Minibinder substitutions against Scyliorhinus interleukin-4-like protein

Target sequence: MSQALKAVILLFILASVKCKFQTALKEVIQDLSEEKISCGDTMIHNVDFRMHKCANVSEVFCKAAKALGNIIHNHNCQQFNVFRMYVQTTAIGQNINCTVNEDEEVDLNTFLRGLRIFSKFVRRNSCKL

Starting binder: MKMTKKEKQELVQKMKREFQKFALELLDEAKSSEDSKAGMMVFLSIYEAGYALVKQMEKILNN

Co-folded model of the target and the binder:
């Protein structure tokens, strides 16, 4: 990426100030509510979205981002809104080190339903991102 | 010359692919920054602006 492009990126910092991670969470919830996922039958590494505790937020989103990243990077799903969810979960998970259970898979529709429910919990309880 | 429906769809898909390629490069830069939280905030701001632009162009071309 060129130096000029990096400079332009820095100038846009002020346009997108606070709570961008809370905004990302809102967009995840909205995307999952509004659009059908055409690659919903794609298999993805399972993440346990049922442990509804704020202490787990970064780890759960880190695992979700790794699972989504796998299907994005392997070209198993190229849908634009799925890519957005990969981006948003990566940002929320803060790129911590986490591992996913690669031996357990679910379909993407089931995965995204769990992600939506967990995301609503996080927002309703004002969990710290 | 007026674009066909097929040509419009191909342009939209090309825009999405190029935007995703750019977004992946920018995401990698944000992940490797010394302040990854600040870098990720910058990335998200730019990504969301670009996403909105692509979706608006898709809407216009499919009108």
């Amino acid at each position: 990426m060129s130096q000029a492009l990096k400079a332009v990126i820095l100038l846009f910092i002020l346009a997108s100030v606070k709570c961008k991670f809370q905004t990302a969470l809102k967009e995840v919830i909205q995307d999952l509510s509004e659009e059908k996922i055409s690659c919903g039958d794609t298999m993805i590494h399972n993440v346990d979205f049922r442990m509804h505790k704020c202490a787990n937020v970064s780890e759960v989103f880190c695992k979700a981002a790794k699972a989504l990243g796998n299907i994005i990077h392997n070209h198993n799903c190229q849908q634009f809104n799925v890519f957005r969810m990969y981006v948003q979960t990566t940002a929320i998970g803060q790129n911590i080190n986490c591992t996913v259970n690669e031996d357990e898979e679910v379909d993407l529709n089931t995965f995204l339903r769990g992600l939506r429910i967990f995301s609503k919990f996080v927002r309703r309880n004002s969990c710290k991102l | 010359m007026k674009m066909t429906k097929k040509e419009k769809q191909e342009l939209v898909q090309k825009m999405k692919r190029e935007f995703q390629k750019f977004a992946l490069e920018l995401l990698d830069e944000a992940k490797s920054s010394e302040d990854s939280k600040a870098g990720m905030m910058v990335f998200l701001s730019i990504y969301e602006a670009g996403y909105a632009l692509v979706k608006q162009m898709e809407k216009i071309l499919n009108n």

The site is a mostly helical surface of the target, running through F80, F83, R84, Y86, V87, Q88, T90 and A91, with V17 and F21 alongside. The 63-residue binder meets it with two helices. Helix 1 lies along target F80, F83 and Y86, while helix 2 stretches from target F21 past V87 and R84 to F80.

Nothing here is measured: the structures are models, and every effect on binding is a computational judgment of the modelled interface. Each step is compared with the reference, the best design up to that point. Substitutions always refer to the binder.

Step 1. F19->Q with K31->R, both in helix 1, is predicted to be neutral. Q19 gives up most of the contact that F19 makes with target F80, while R31 turns a marginal contact with target Y86 into a hydrogen bond. The changes may offset each other, or both may matter little. The starting design remains the reference.

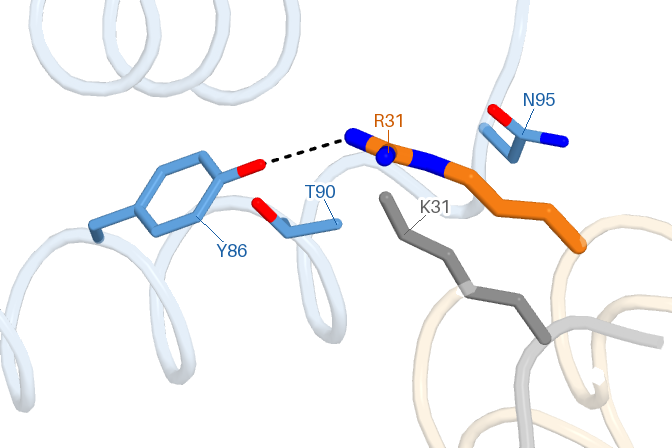
K31->R near target Y86, T90 and N95, with the old side chain in gray, the new one in orange and target residues in blue. Dashes in these pictures mark polar contacts in a single prediction; the text follows the consensus of the predictions, so the two can differ.

Step 2. F19->P with E48->L is strongly disfavored by the calculation, which finds no reliable binding mode. In the reference, E48 on helix 2 forms a salt bridge with target R84 and a hydrogen bond to Q88, and leucine can do neither. Proline probably also disrupts helix 1 beside target F80. The two effects cannot be separated.

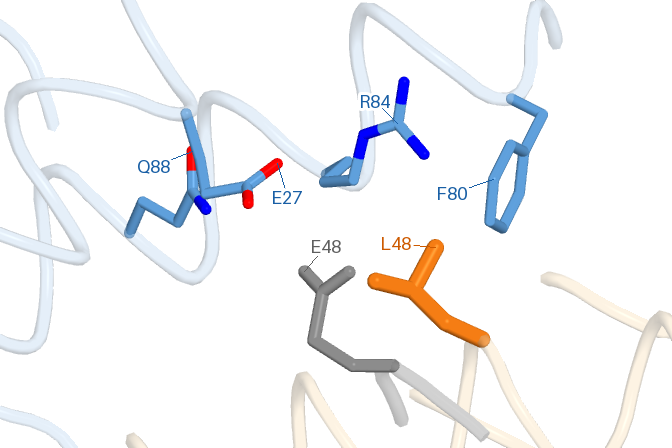
E48->L with target E27, F80, R84 and Q88.

Step 3. E48->N alone leaves the modelled interaction about as strong as before, and is not kept. The shorter, uncharged asparagine only grazes target R84 and Q88. Elsewhere, binder L24 gains contacts with target I72 and H73, and D28 hydrogen-bonds to H73, while binder L27 loses target T90 and K55 loses F80. The salt bridge appears dispensable here, perhaps because other contacts adjust.

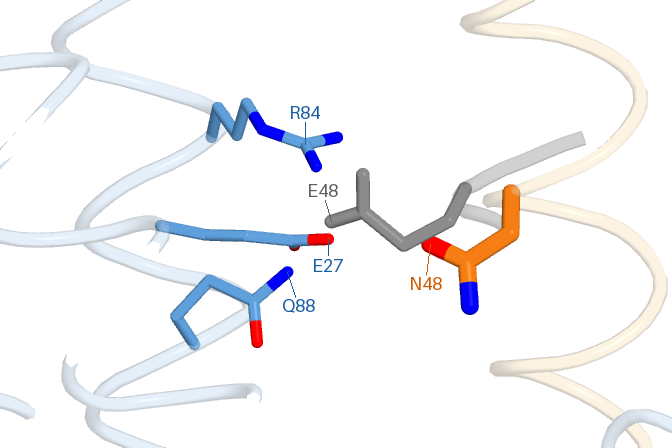
E48->N with target E27, R84 and Q88.

Step 4. A23->S with L24->F is predicted to destabilize the complex. Both helix 1 positions still touch target F83, and the larger F24 also reaches I72 and Q78. However, the binder shifts. Its Q20 gains a hydrogen bond to the backbone of target Q78, but L27, M40 and V54 lose target T90, A91 and F80, respectively. Either the added bulk or the polar serine could be responsible.

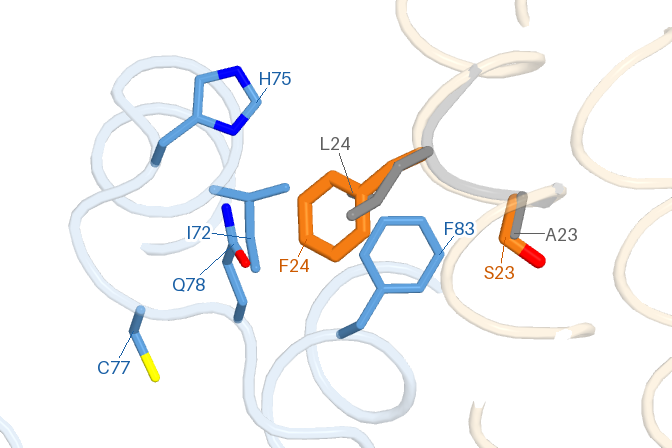
L24->F and A23->S with target I72, H75, C77, Q78 and F83, the old binder overlaid on the new pose.

Step 5. L24->P with E29->G is predicted to be highly deleterious, and the binder cannot be placed with confidence. In the reference, L24 rests against target F83 and E29 has no consistent partner. Proline and glycine both tend to weaken helices, so damage to helix 1 is a likely explanation.

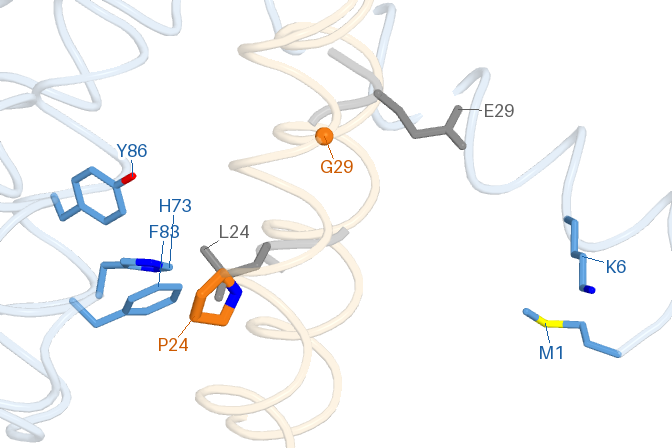
L24->P and E29->G with target M1, K6, H73, F83 and Y86.

Step 6. With L27->T and Y51->W, the modelled interaction gets much weaker and no dependable pose remains. L27 on helix 1 normally covers target Y86 and T90, and Y51 on helix 2 lies against F80 and R84. Threonine offers less nonpolar reach, while tryptophan may be too broad for the space. Either could account for the result.

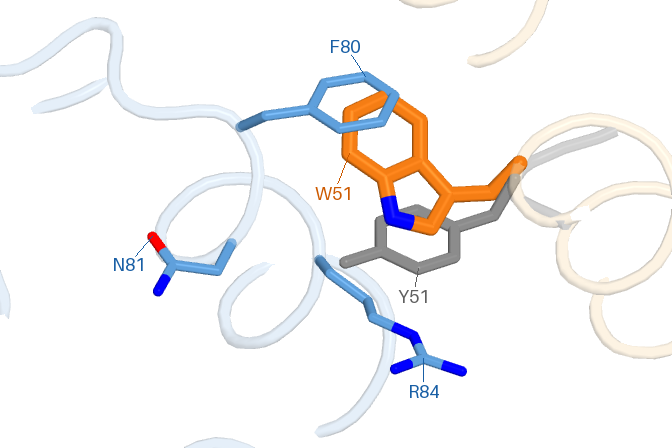
Y51->W with target F80, N81 and R84, the variant overlaid on the reference pose.

Step 7. L24->V with K31->H is disfavored by the calculation. V24 keeps contact with target F83, and H31, like the lysine, only skims the surface, now at H73 and Y86. The binder moves, separating L27 from target T90 and M40 from A91, and breaking the hydrogen bond from E48 to Q88. The first two losses echo step 4, suggesting that position 24 helps seat the binder, although it is not changed alone in either case.

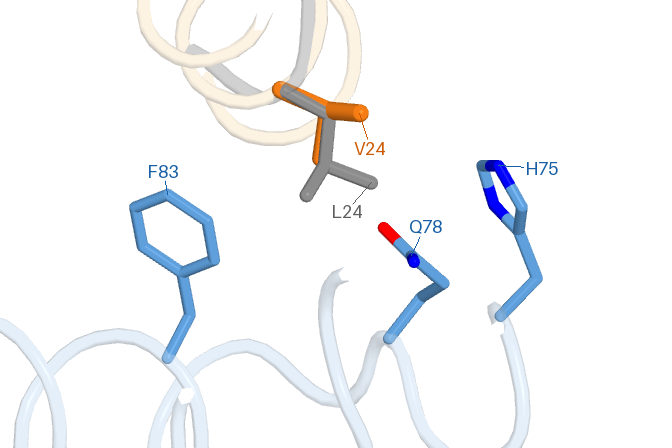
L24->V with target H75, Q78 and F83, the old binder overlaid on the new pose.

Step 8. K31->Q makes no appreciable difference to predicted binding, and the reference stands. Lysine brushes target Y86 and T90, and glutamine brushes only T90. This position appears to be peripheral, with no need for a positive charge.

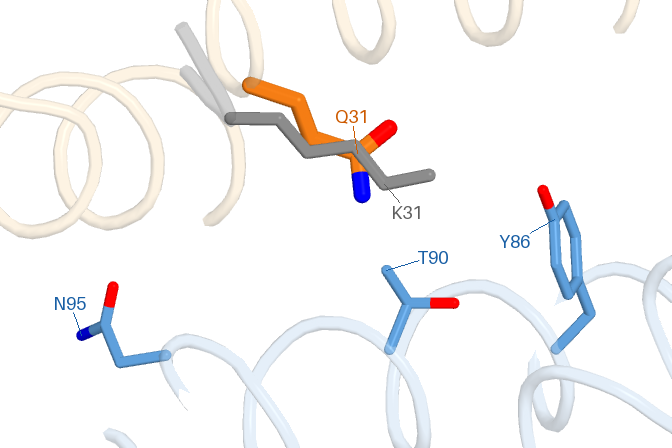
K31->Q with target Y86, T90 and N95.

Step 9. L27->M with S45->T is predicted to stabilize the complex. M27 retains target Y86 and T90 and adds V87, plausibly because its longer, flexible side chain follows this surface more closely. On helix 2, threonine adds a methyl group and rests against target K20, which serine hardly reaches. Either or both may supply the gain, and both enter the new reference.

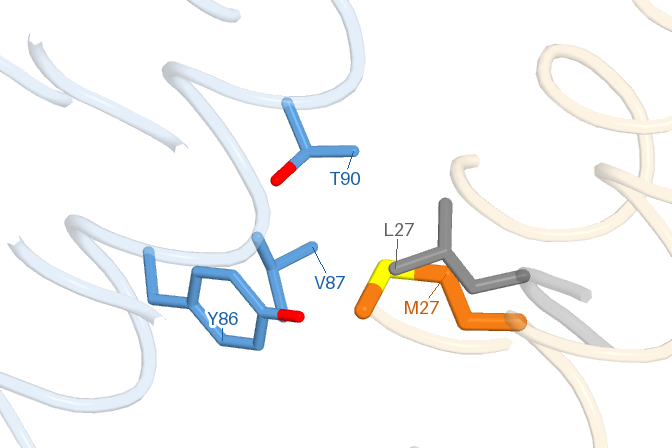
L27->M with target Y86, V87 and T90.

Step 10. V54->H with K55->R is predicted to be very deleterious, leaving the binder without a well-defined placement. In the reference, both helix 2 residues contact target F80, and K55 also forms a salt bridge with target E35. Arginine preserves the charge, so the larger, more polar histidine against F80 is a plausible cause, but the pair does not establish this.

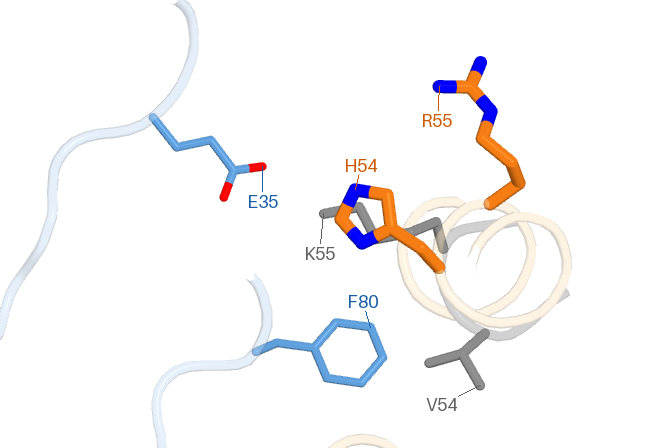
V54->H and K55->R with target E35 and F80, the variant overlaid on the reference pose.

Step 11. F19->Y with E48->N weakens the modelled interaction. Y19 still meets target F80. N48 hydrogen-bonds to target Q88 but lacks the salt bridge to R84, and binder S36 loses a hydrogen bond to target N95. The neutral result for E48->N in step 3 casts suspicion on the tyrosine hydroxyl, but the reference has changed since then, so the cause remains open.

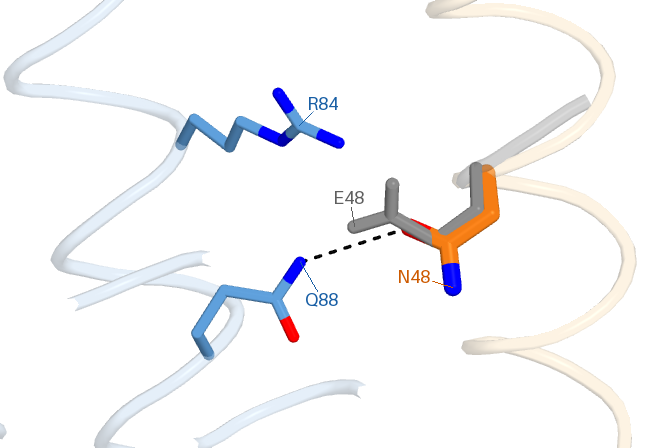
E48->N with target R84 and Q88.

Step 12. M40->R with K55->R is heavily disfavored by the calculation, and no convincing complex forms. M40 on helix 2 lies over target T90, A91 and Q94, where an arginine would bring charge with no acidic partner among the three. K55->R, beside target E35 and F80, also occurs in step 10, so it may contribute to both results.

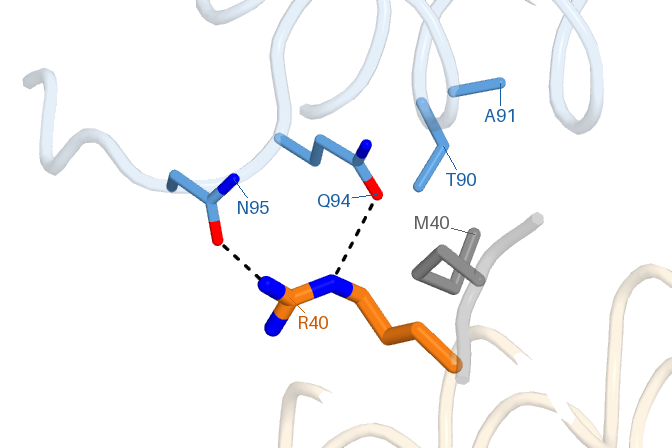
M40->R with target T90, A91, Q94 and N95.

Step 13. M40->D is predicted to destabilize the complex severely, again with no trustworthy pose. This time the effect belongs to position 40 alone. Aspartate is short, charged and a poor helix former, and probably cannot replace the methionine over target T90, A91 and Q94. Together with step 12, this suggests a need for a nonpolar side chain.

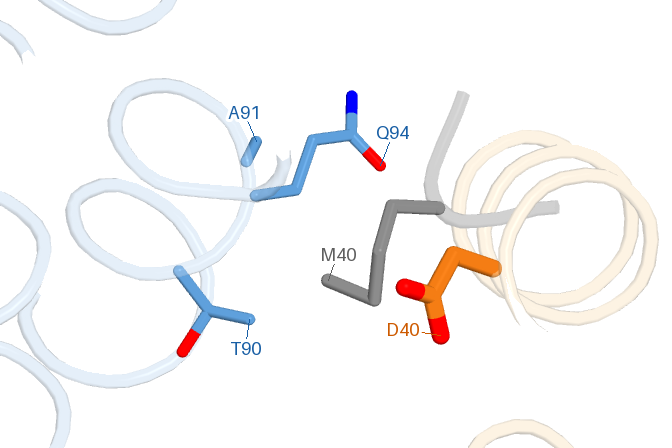
M40->D with target T90, A91 and Q94.

Step 14. A23->K makes the modelled interaction far weaker, and the binder's position becomes uncertain. A23 sits directly against target F83. A long, charged lysine probably cannot fit there without pushing helix 1 away or burying its charge.

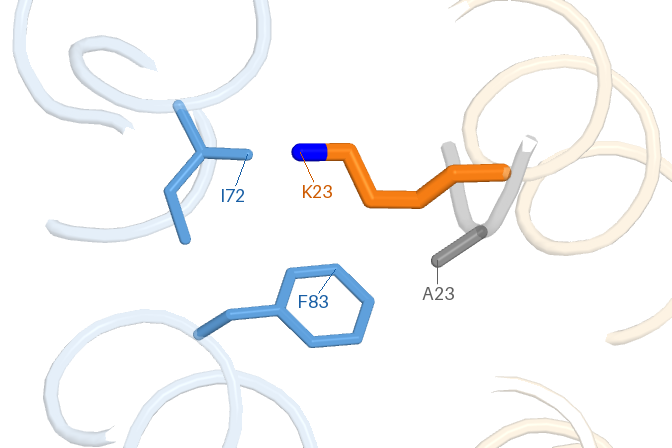
A23->K with target I72 and F83.

Step 15. Y47->F is predicted to be beneficial and is carried into the reference. Both rings, on helix 2, contact target F83, R84 and V87, so a change of partners does not explain the gain. Removing the hydroxyl may spare the cost of burying a polar group in a largely nonpolar patch.

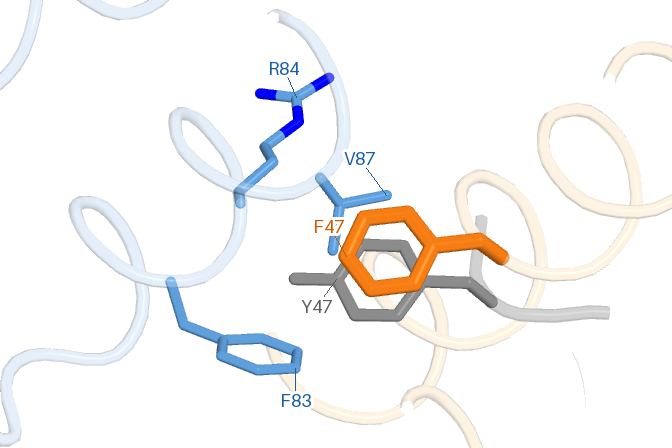
Y47->F with target F83, R84 and V87.

Step 16. R17->K is predicted to be neutral and is not adopted. Neither side chain at this helix 1 position makes lasting contact with the target, and the charge is conserved. Binder K37 gains a hydrogen bond to the backbone of target L129, with no evident benefit.

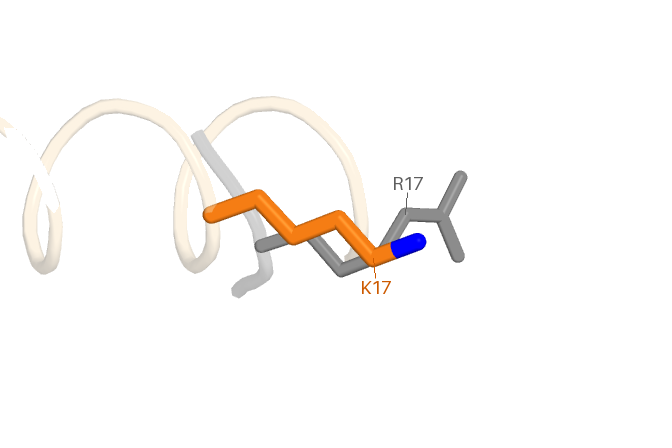
R17->K, with no target residue close enough to be drawn.

The best design overall is that of step 15, carrying L27->M, S45->T and Y47->F. Its interface is modelled with confidence, and its predicted binding is far better than that of the starting binder.

Final binder: MKMTKKEKQELVQKMKREFQKFALELMDEAKSSEDSKAGMMVFLTIFEAGYALVKQMEKILNN

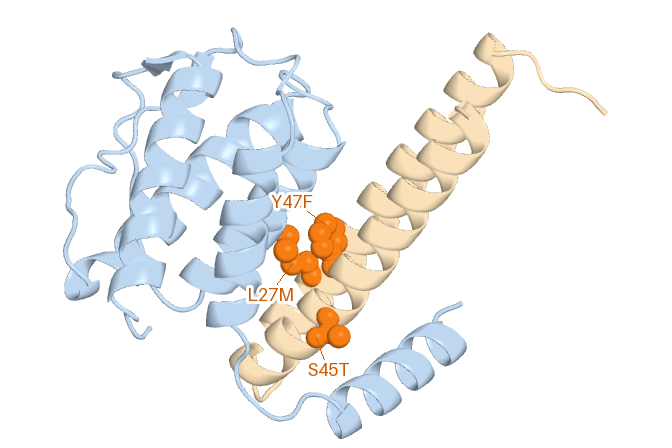
The final complex, with the target in pale blue, the binder in pale orange and the side chains that differ from the start as orange spheres.

For this target, the predictions favor a largely nonpolar face across two helices. Binder F47 covers target F83, V87 and part of R84, and is preferred to tyrosine. Position 23 appears to need a small side chain against target F83, and position 40 a nonpolar one such as methionine over T90, A91 and Q94. M27, spanning target Y86, V87 and T90, is favored together with T45, although the latter's contact with target K20 is not a steady feature of the final model.

Binder L24 beside target F83, and F19, Y51, V54 and K55 around target F80, are reasonable to retain, though none is tested singly. Binder K37, M41, F43 and L44 extend the interface over target F21, V17, V87 and A91 and are untested. There is more latitude at positions 17 and 31, and E48 can give way to asparagine in at least one background. The calculations argue against charge at 23 or 40 and, less directly, against proline or glycine within helix 1.